# Side-chain replacements in a minibinder against a lasso peptide B2 protein

The target is a lasso peptide biosynthesis B2 protein from Aquirufa, or possibly one domain of it. Its site combines strands, a long loop and short stretches of helix, with both hydrophobic and polar side chains.

Target sequence: MLRIVSLFFRLSFRNQGIVLGTVFLSFYCYFLFKIRPTWIRFGRIQHDKLESKNIDWELVNDIRESIRLVSKRFPFHLVCRHEAYVAKIWLNYYNIPYTIYIGFKYGDDNSIKGHAWTEVQERQITGFCDPKEYVIQTTYS

Starting minibinder, 66 residues: SDKEFLLEYINSGLFNIDPEFLEKILERLKKVPGAGEVAKRMEKAIKEKDYIRAASILTRAVRNWQ

Structure prediction before any mutation:
Amino acid sequence: MLRIVSLFFRLSFRNQGIVLGTVFLSFYCYFLFKIRPTWIRFGRIQHDKLESKNIDWELVNDIRESIRLVSKRFPFHLVCRHEAYVAKIWLNYYNIPYTIYIGFKYGDDNSIKGHAWTEVQERQITGFCDPKEYVIQTTYS
Amino acid sequence: SDKEFLLEYINSGLFNIDPEFLEKILERLKKVPGAGEVAKRMEKAIKEKDYIRAASILTRAVRNWQ
Repeated sequence: MLRIVSLFFRLSFRNQGIVLGTVFLSFYCYFLFKIRPTWIRFGRIQHDKLESKNIDWELVNDIRESIRLVSKRFPFHLVCRHEAYVAKIWLNYYNIPYTIYIGFKYGDDNSIKGHAWTEVQERQITGFCDPKEYVIQTTYS
Repeated sequence: SDKEFLLEYINSGLFNIDPEFLEKILERLKKVPGAGEVAKRMEKAIKEKDYIRAASILTRAVRNWQ
């Protein structure tokens, strides 16, 4: 308990804000998906490749790590679509281009398994997976 | 309209691949003007139990509507 609090205060002020904001956004997204799913927008359906931009990779990594840390300790089960949506909110706020993928595959029992992951310039920041295992159905940016 | 429903469904990112639901989506797709060939291809994929391919046919068609 005190170790987690101590680790938090060792973070930069910006990163402290990102972690606290991610806690709030995770609650928001969890309940948004349950209560108002029709309000959800992952982005525009992508049909063009995103242009290259100068990316603040330290900021992107801080966002990625905040989502990982919060998701591990969250009182409710957060799924890949929640994490992708939280990432989308942060990346839009900081005006960082992103791509969210939704893909499907057959599981071992012939069930259909869906997955969502977020990339910034081809680096996965949520929903880490081998994309070759999935048939990508849609992309959003 | 049925076209608008399909656009909103795909844009939300909440869609899932479920055989019964794909059948319902197919029925809406058949009602979209000009979607007859896409609906036939999607229906064939469903009959072959290739539900992921059926969903791919749908999502590519919806993408082209924008």

All structures here are modeled, so every effect on binding is a prediction rather than a measurement. Each round makes replacements in the working design, the best binder so far, and is compared with it.

## Round 1: Tyr51 to Ile, Ile52 to Glu, Val62 to Ile

Placing Ile51, Glu52 and Ile62 in the binder's fourth helix is disfavored by the calculation. The replacements remove an aromatic ring, add a charge and enlarge a branched side chain. Neither the start nor the variant can be placed reliably on the target, so contacts offer no explanation.

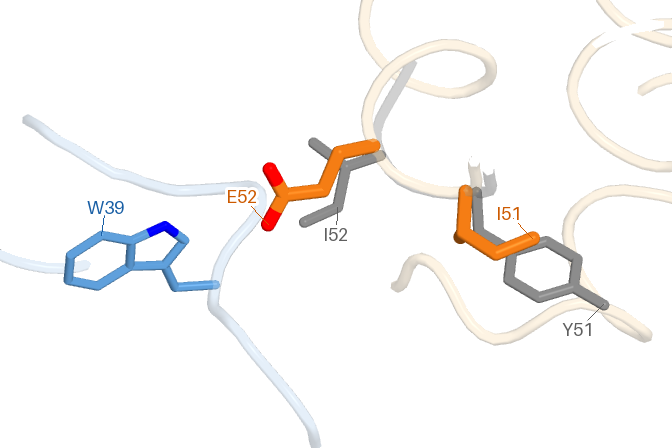
Ile52 to Glu and Tyr51 to Ile near target Trp39, with the old binder laid onto the new pose (old side chains gray, new ones orange, target residues blue). Throughout, dashed lines are the polar contacts of just the one model drawn; the text counts only contacts that most of the models share.

## Round 2: Asn11 to Met, Ser12 to Trp

Met11 and Trp12 in the first helix are predicted to diminish binding. Both exchange a small polar side chain for a larger hydrophobic one, but the added nonpolar surface yields no well-defined complex.

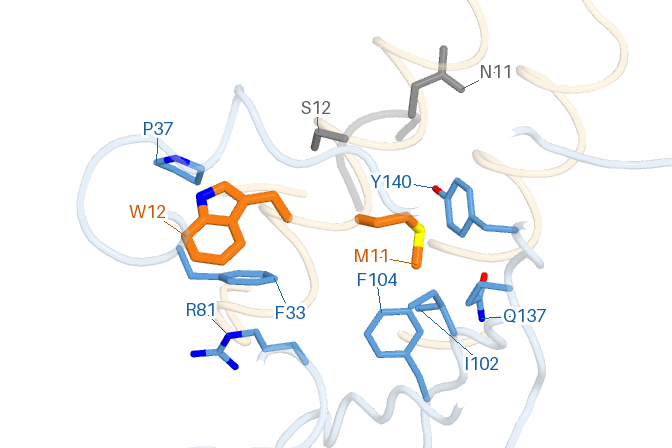
Ser12 to Trp and Asn11 to Met near target Phe33, Arg81 and Phe104, with the old binder laid onto the new pose.

## Round 3: Phe15 to Tyr, Asn16 to Thr, Ile52 to Glu

The calculation disfavors Tyr15 and Thr16, in the loop after the first helix, combined with Glu52 in the fourth. Glu52 has now appeared in two disfavored variants, though never alone. The binder's position remains too uncertain to suggest a cause.

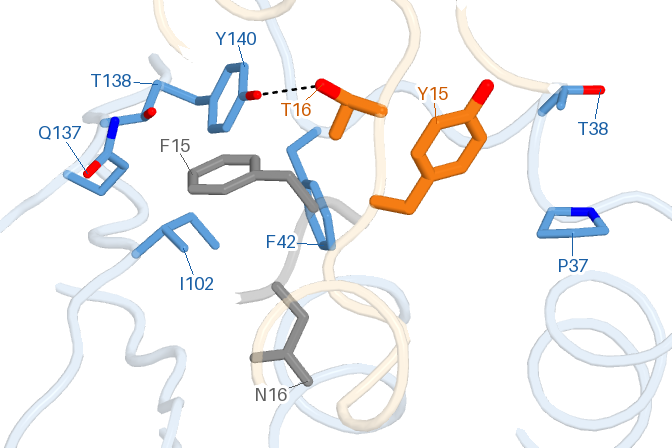
Phe15 to Tyr and Asn16 to Thr near target Phe42, Ile102 and Tyr140.

## Round 4: Leu14 to Ala, Ile17 to Glu, Ser56 to Asp

Ala14 and Glu17 in that loop, with Asp56 in the fourth helix, are predicted to diminish binding. The binder loses hydrophobic bulk and gains negative charge, again with no dependable interface to interpret.

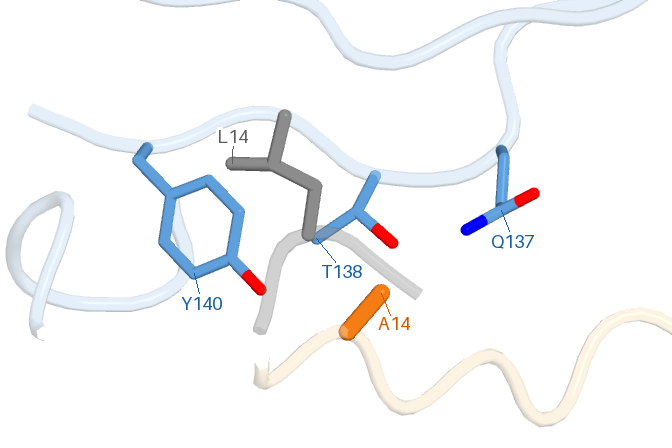
Leu14 to Ala near target Gln137, Thr138 and Tyr140, with the old binder laid onto the new pose.

## Round 5: Asn16 to Val, Lys49 to Met

Making two polar loop positions hydrophobic, as Val16 and Met49, is disfavored by the calculation. How the binder meets the target is still unresolved, and the starting sequence remains the working design.

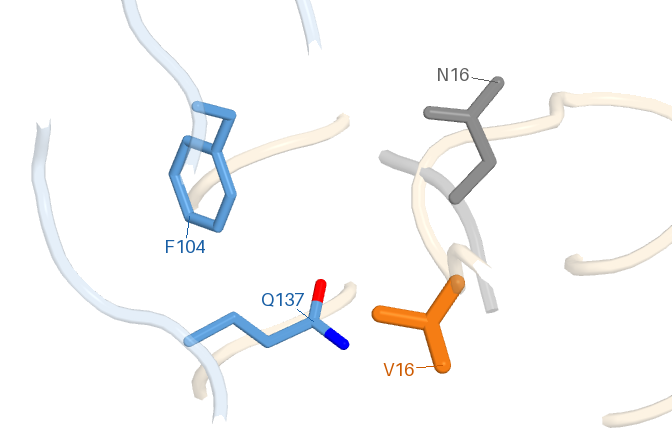
Asn16 to Val near target Phe104 and Gln137.

## Round 6: Asn11 to Gly, Leu14 to Asn, Ala55 to Ser

Gly11 in the first helix, Asn14 in the following loop and Ser55 in the fourth helix are together predicted to boost binding, and all are kept. The binder now takes a defined position. Gly11 grazes the target loop around Ile40 to Ile45, as well as Tyr140. Asn14 rests against target Phe33 and Ile40, while Ser55 hydrogen-bonds to target Gln137. Serine offers that glutamine a hydroxyl that alanine lacks, which may help, although no replacement is tested alone.

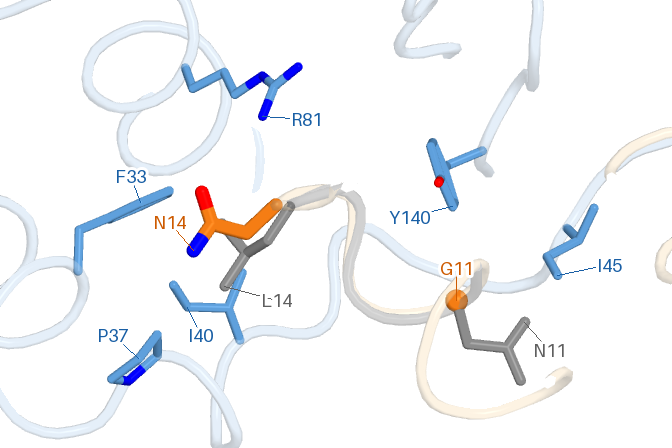
Leu14 to Asn and Asn11 to Gly near target Phe33, Ile40, Ile45 and Tyr140.

## Round 7: Gly11 to Leu, Ile17 to Leu, Thr59 to Ser

The calculation favors Leu11, Leu17 and Ser59, which enter the working design. Where glycine only brushed the target loop, Leu11 lies against Arg41 and Ile45, whose hydrocarbon portions plausibly suit leucine. Leu17 retains isoleucine's contacts with target Phe104 and Ile112. In the fourth helix, Ser59 still touches target Gln137 but lacks threonine's hydrogen bond to its backbone and contact with Thr138.

Elsewhere, binder Ile10 and Ile52 gain contacts with target Thr138 and Ile112, respectively. Binder Glu8 loses its packing against target Arg41, Asn14 leaves target Phe33, and Ser56 gives up a hydrogen bond to Gln137. The new hydrophobic packing may outweigh these losses.

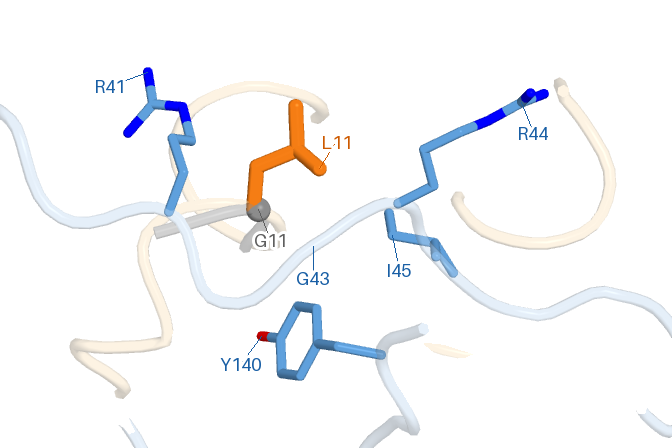
Gly11 to Leu near target Arg41, Ile45 and Tyr140.

## Round 8: Glu20 to Ala, Ser56 to Val

Ala20 in the second helix and Val56 in the fourth are predicted to boost binding and are carried forward. Position 20 has no lasting target contact in either form. Position 56 trades a backbone hydrogen bond to target Gln137 for packing against it.

Binder Ser59 gains hydrogen bonds to target Thr138 and the Gln137 backbone, and binder Gln66 to the backbone of target Ile45. Binder Ile10 loses contact with Thr138, and Gly13 its backbone bond to target Tyr140. Valine may seat the fourth helix better against the strand, though alanine's preference for helices could also contribute.

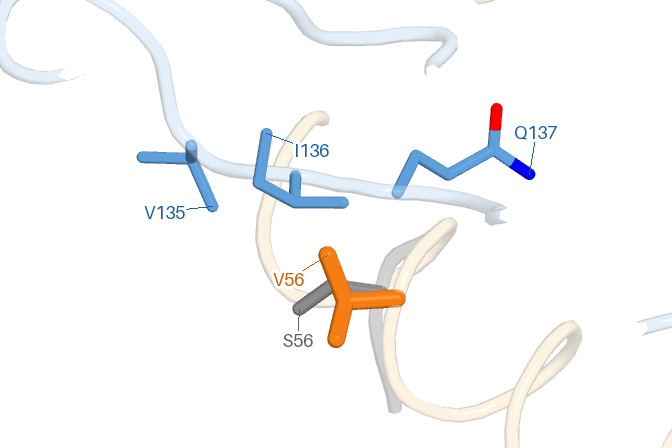
Ser56 to Val near target Val135, Ile136 and Gln137.

## Round 9: Leu11 to Asn, Ala20 to Glu, Val56 to Ser

Restoring the starting Asn11, Glu20 and Ser56 is disfavored by the calculation. Asn11 keeps contact with target Ile45 but not Arg41, Ser56 returns from packing to backbone bonding with Gln137, and Glu20 stays off the interface. The hydrogen bonds gained by Ser59 and Gln66 disappear, apparently outweighing a new one from the backbone of binder Ile52 to target Tyr106. The working design stands.

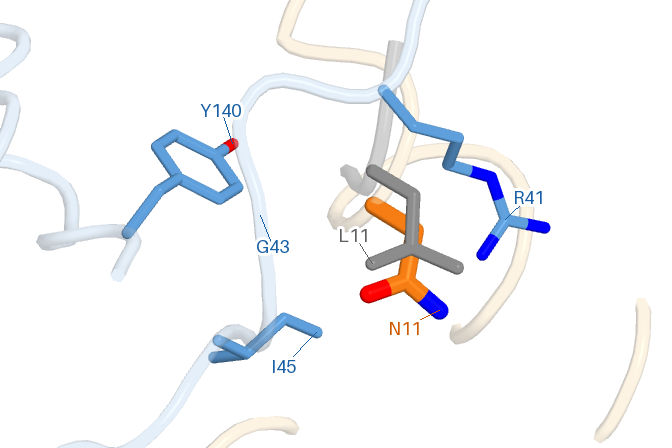
Leu11 to Asn near target Arg41, Ile45 and Tyr140.

## Round 10: Leu7 to Trp, Val62 to Leu

Trp7 in the first helix and Leu62 in the fourth are predicted to diminish binding sharply. Both original side chains just reach target Ile45, whereas the variant has no reliable placement. Extra bulk may crowd the target loop or disturb the binder's own fold.

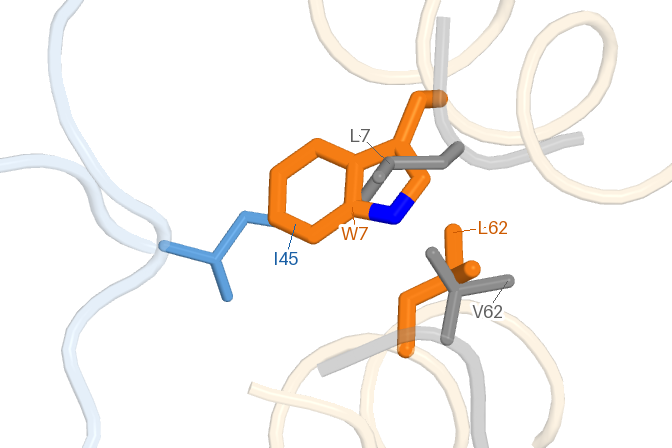
Leu7 to Trp and Val62 to Leu near target Ile45.

## Round 11: Asn14 to Glu, Phe15 to Ser

The calculation strongly disfavors the loop pair Glu14 and Ser15. In the working design, Asn14 only skims target Arg81, but Phe15 nestles against Ile102, Phe104, Gln137 and Thr138. The variant forms no defined complex. Loss of the aromatic ring is the likelier cause, since serine cannot fill its space, but Glu14 may share responsibility.

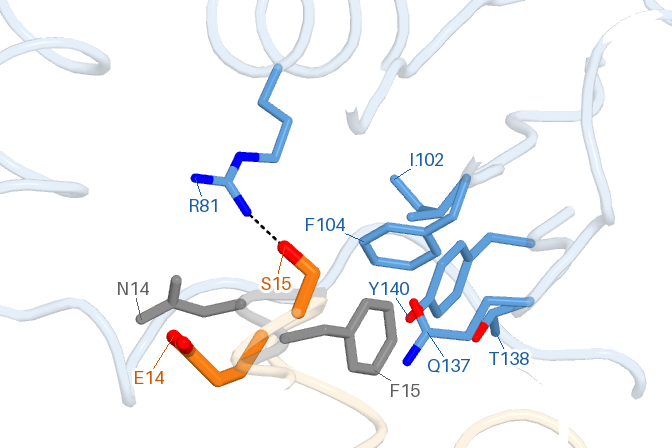
Phe15 to Ser and Asn14 to Glu near target Arg81, Ile102 and Phe104.

## Round 12: Asp18 to Glu, Lys40 to Arg

Binder Glu18, in a loop, and Arg40, in the third helix, are favored by the calculation and retained. Both preserve charge, and neither position consistently touches the target before or after. Binder Leu11 gains a backbone-to-backbone hydrogen bond with target Phe42, while binder Asp50 loses its bond to target Tyr106. The benefit seems indirect, and the contacts do not clearly explain it.

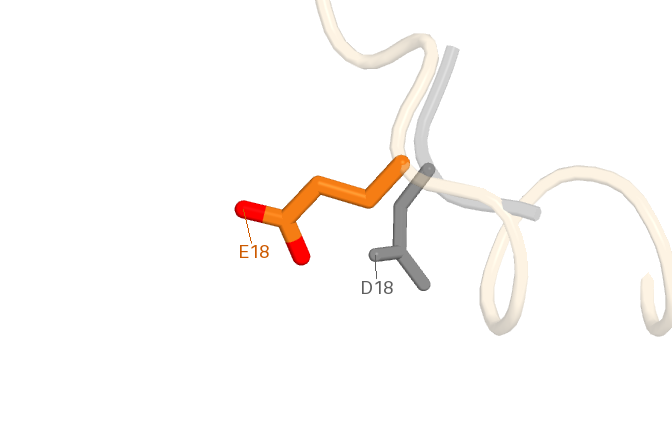
Asp18 to Glu, with no target residue close enough to draw.

## Round 13: Gly13 to Glu, Ser55 to His, Ser59 to Ile

Glu13 in the loop, with His55 and Ile59 in the fourth helix, is predicted to diminish binding greatly. Beforehand, the Gly13 backbone hydrogen-bonds to target Arg81, Ser55 sits against Gln137, and Ser59 bonds to Thr138 and the Gln137 backbone. Afterward, the binder's position is uncertain. Every replacement enlarges a small interface residue, and isoleucine also removes a hydroxyl, so crowding and lost hydrogen bonds are both plausible.

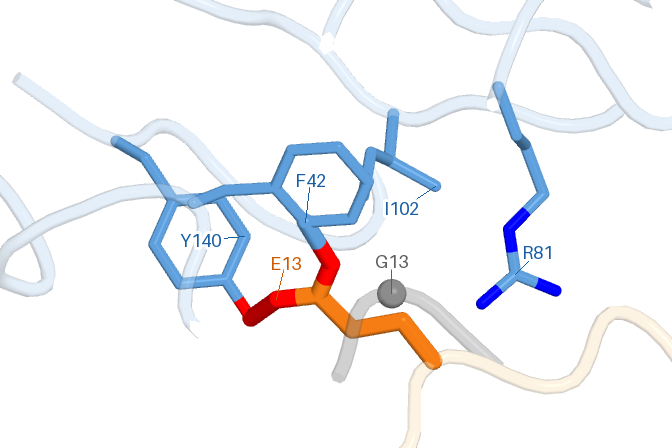
Gly13 to Glu near target Phe42, Arg81, Ile102 and Tyr140.

## Round 14: Asp2 to Asn, Val38 to Ala, Lys49 to Arg

The calculation favors Asn2, Ala38 and Arg49, and the working design adopts them. Positions 2 and 38, in the binder's first and third helices, make no persistent target contact in either design. Loop residue Arg49 grazes target Tyr106, as lysine did. These unchanged contacts leave the gain unexplained.

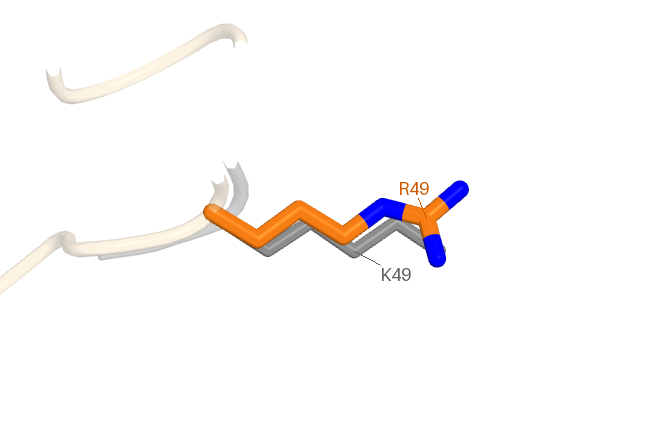
Lys49 to Arg, with no target residue close enough to draw.

## Round 15: Glu8 to Phe, Phe15 to Leu, Ser55 to His

Combining Phe8, Leu15 and His55 is strongly disfavored by the calculation. In the working design, Glu8 of the first helix lightly touches target Thr38 and Arg41. Phe15 fits among target Cys80, Arg81, Ile102, Phe104, Gly114 and His115, and Ser55 hydrogen-bonds to Gln137. The variant cannot be positioned with confidence. Leucine may underfill the ring's pocket, and histidine, also present in round 13, may be too large beside Gln137, but neither effect is isolated.

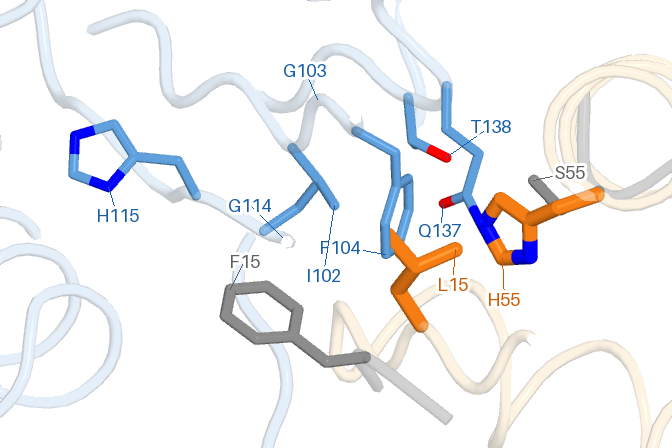
Phe15 to Leu and Ser55 to His near target Ile102, Phe104 and Gln137, with the variant laid onto the earlier design's pose.

## Round 16: Glu8 to Leu, Val56 to Phe

Leu8 and Phe56 are predicted to diminish binding markedly. Glu8 has only glancing contact with target Thr38 and Arg41, while Val56 lies against Gln137, and the variant loses this defined arrangement. A phenyl ring may not fit where valine does. However, both variants that remove Glu8 fare poorly, so its charge near Arg41 could also matter.

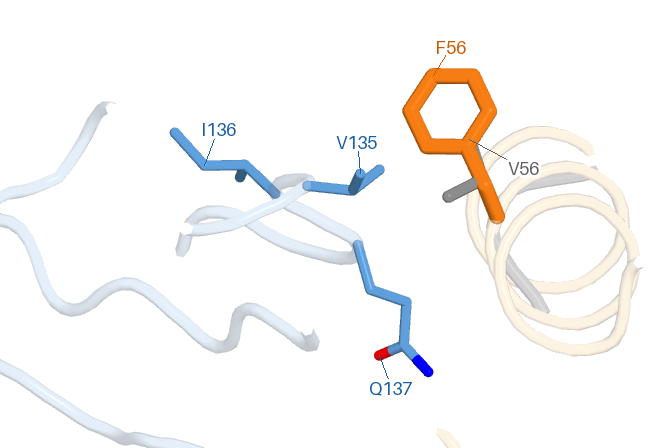
Val56 to Phe near target Val135, Ile136 and Gln137, with the variant laid onto the earlier design's pose.

## The final design

The best design is the one from round 14, which accumulates the replacements of rounds 6, 7, 8, 12 and 14, with Leu11 superseding Gly11. The calculation strongly favors it over the start and models its interface with confidence.

Final sequence: SNKEFLLEYILSGNFNLEPAFLEKILERLKKVPGAGEAARRMEKAIKERDYIRASVILSRAVRNWQ

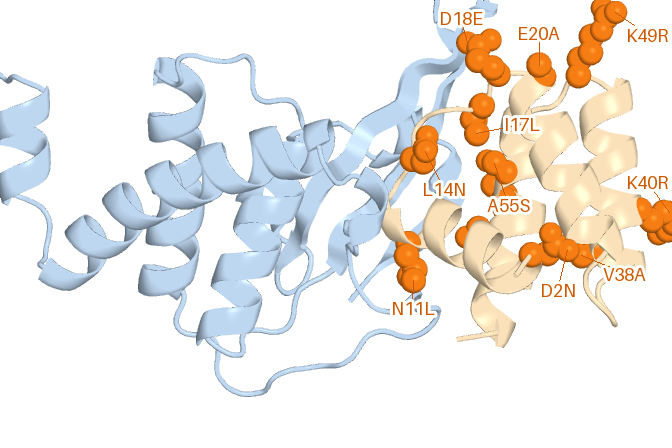
The whole final complex, with the target pale blue, the binder pale orange and side chains that differ from the start as orange spheres.

## What this target wants from a binder

The predictions favor a hydrophobic center, with binder Phe15 against target Ile102 and Phe104, and binder Leu17, Tyr51 and Ile52 around target Ile112. Aliphatic Ile10 and Leu11 cover target Ile45, joined by binder Arg63 and Gln66. Small residues at binder positions 12 and 13 present their backbones to target Arg81.

Along target Gln137 and Thr138, the predictions favor compact side chains on the fourth helix: hydrogen-bonding serines at 55 and 59, and valine at 56. They disfavor variants that remove the Phe15 ring, make Glu8 hydrophobic, or add substantial bulk at 7, 13, 55, 56 or 59, as well as those that enlarge Val62. Because every round combines replacements, each preference at a single position remains an inference.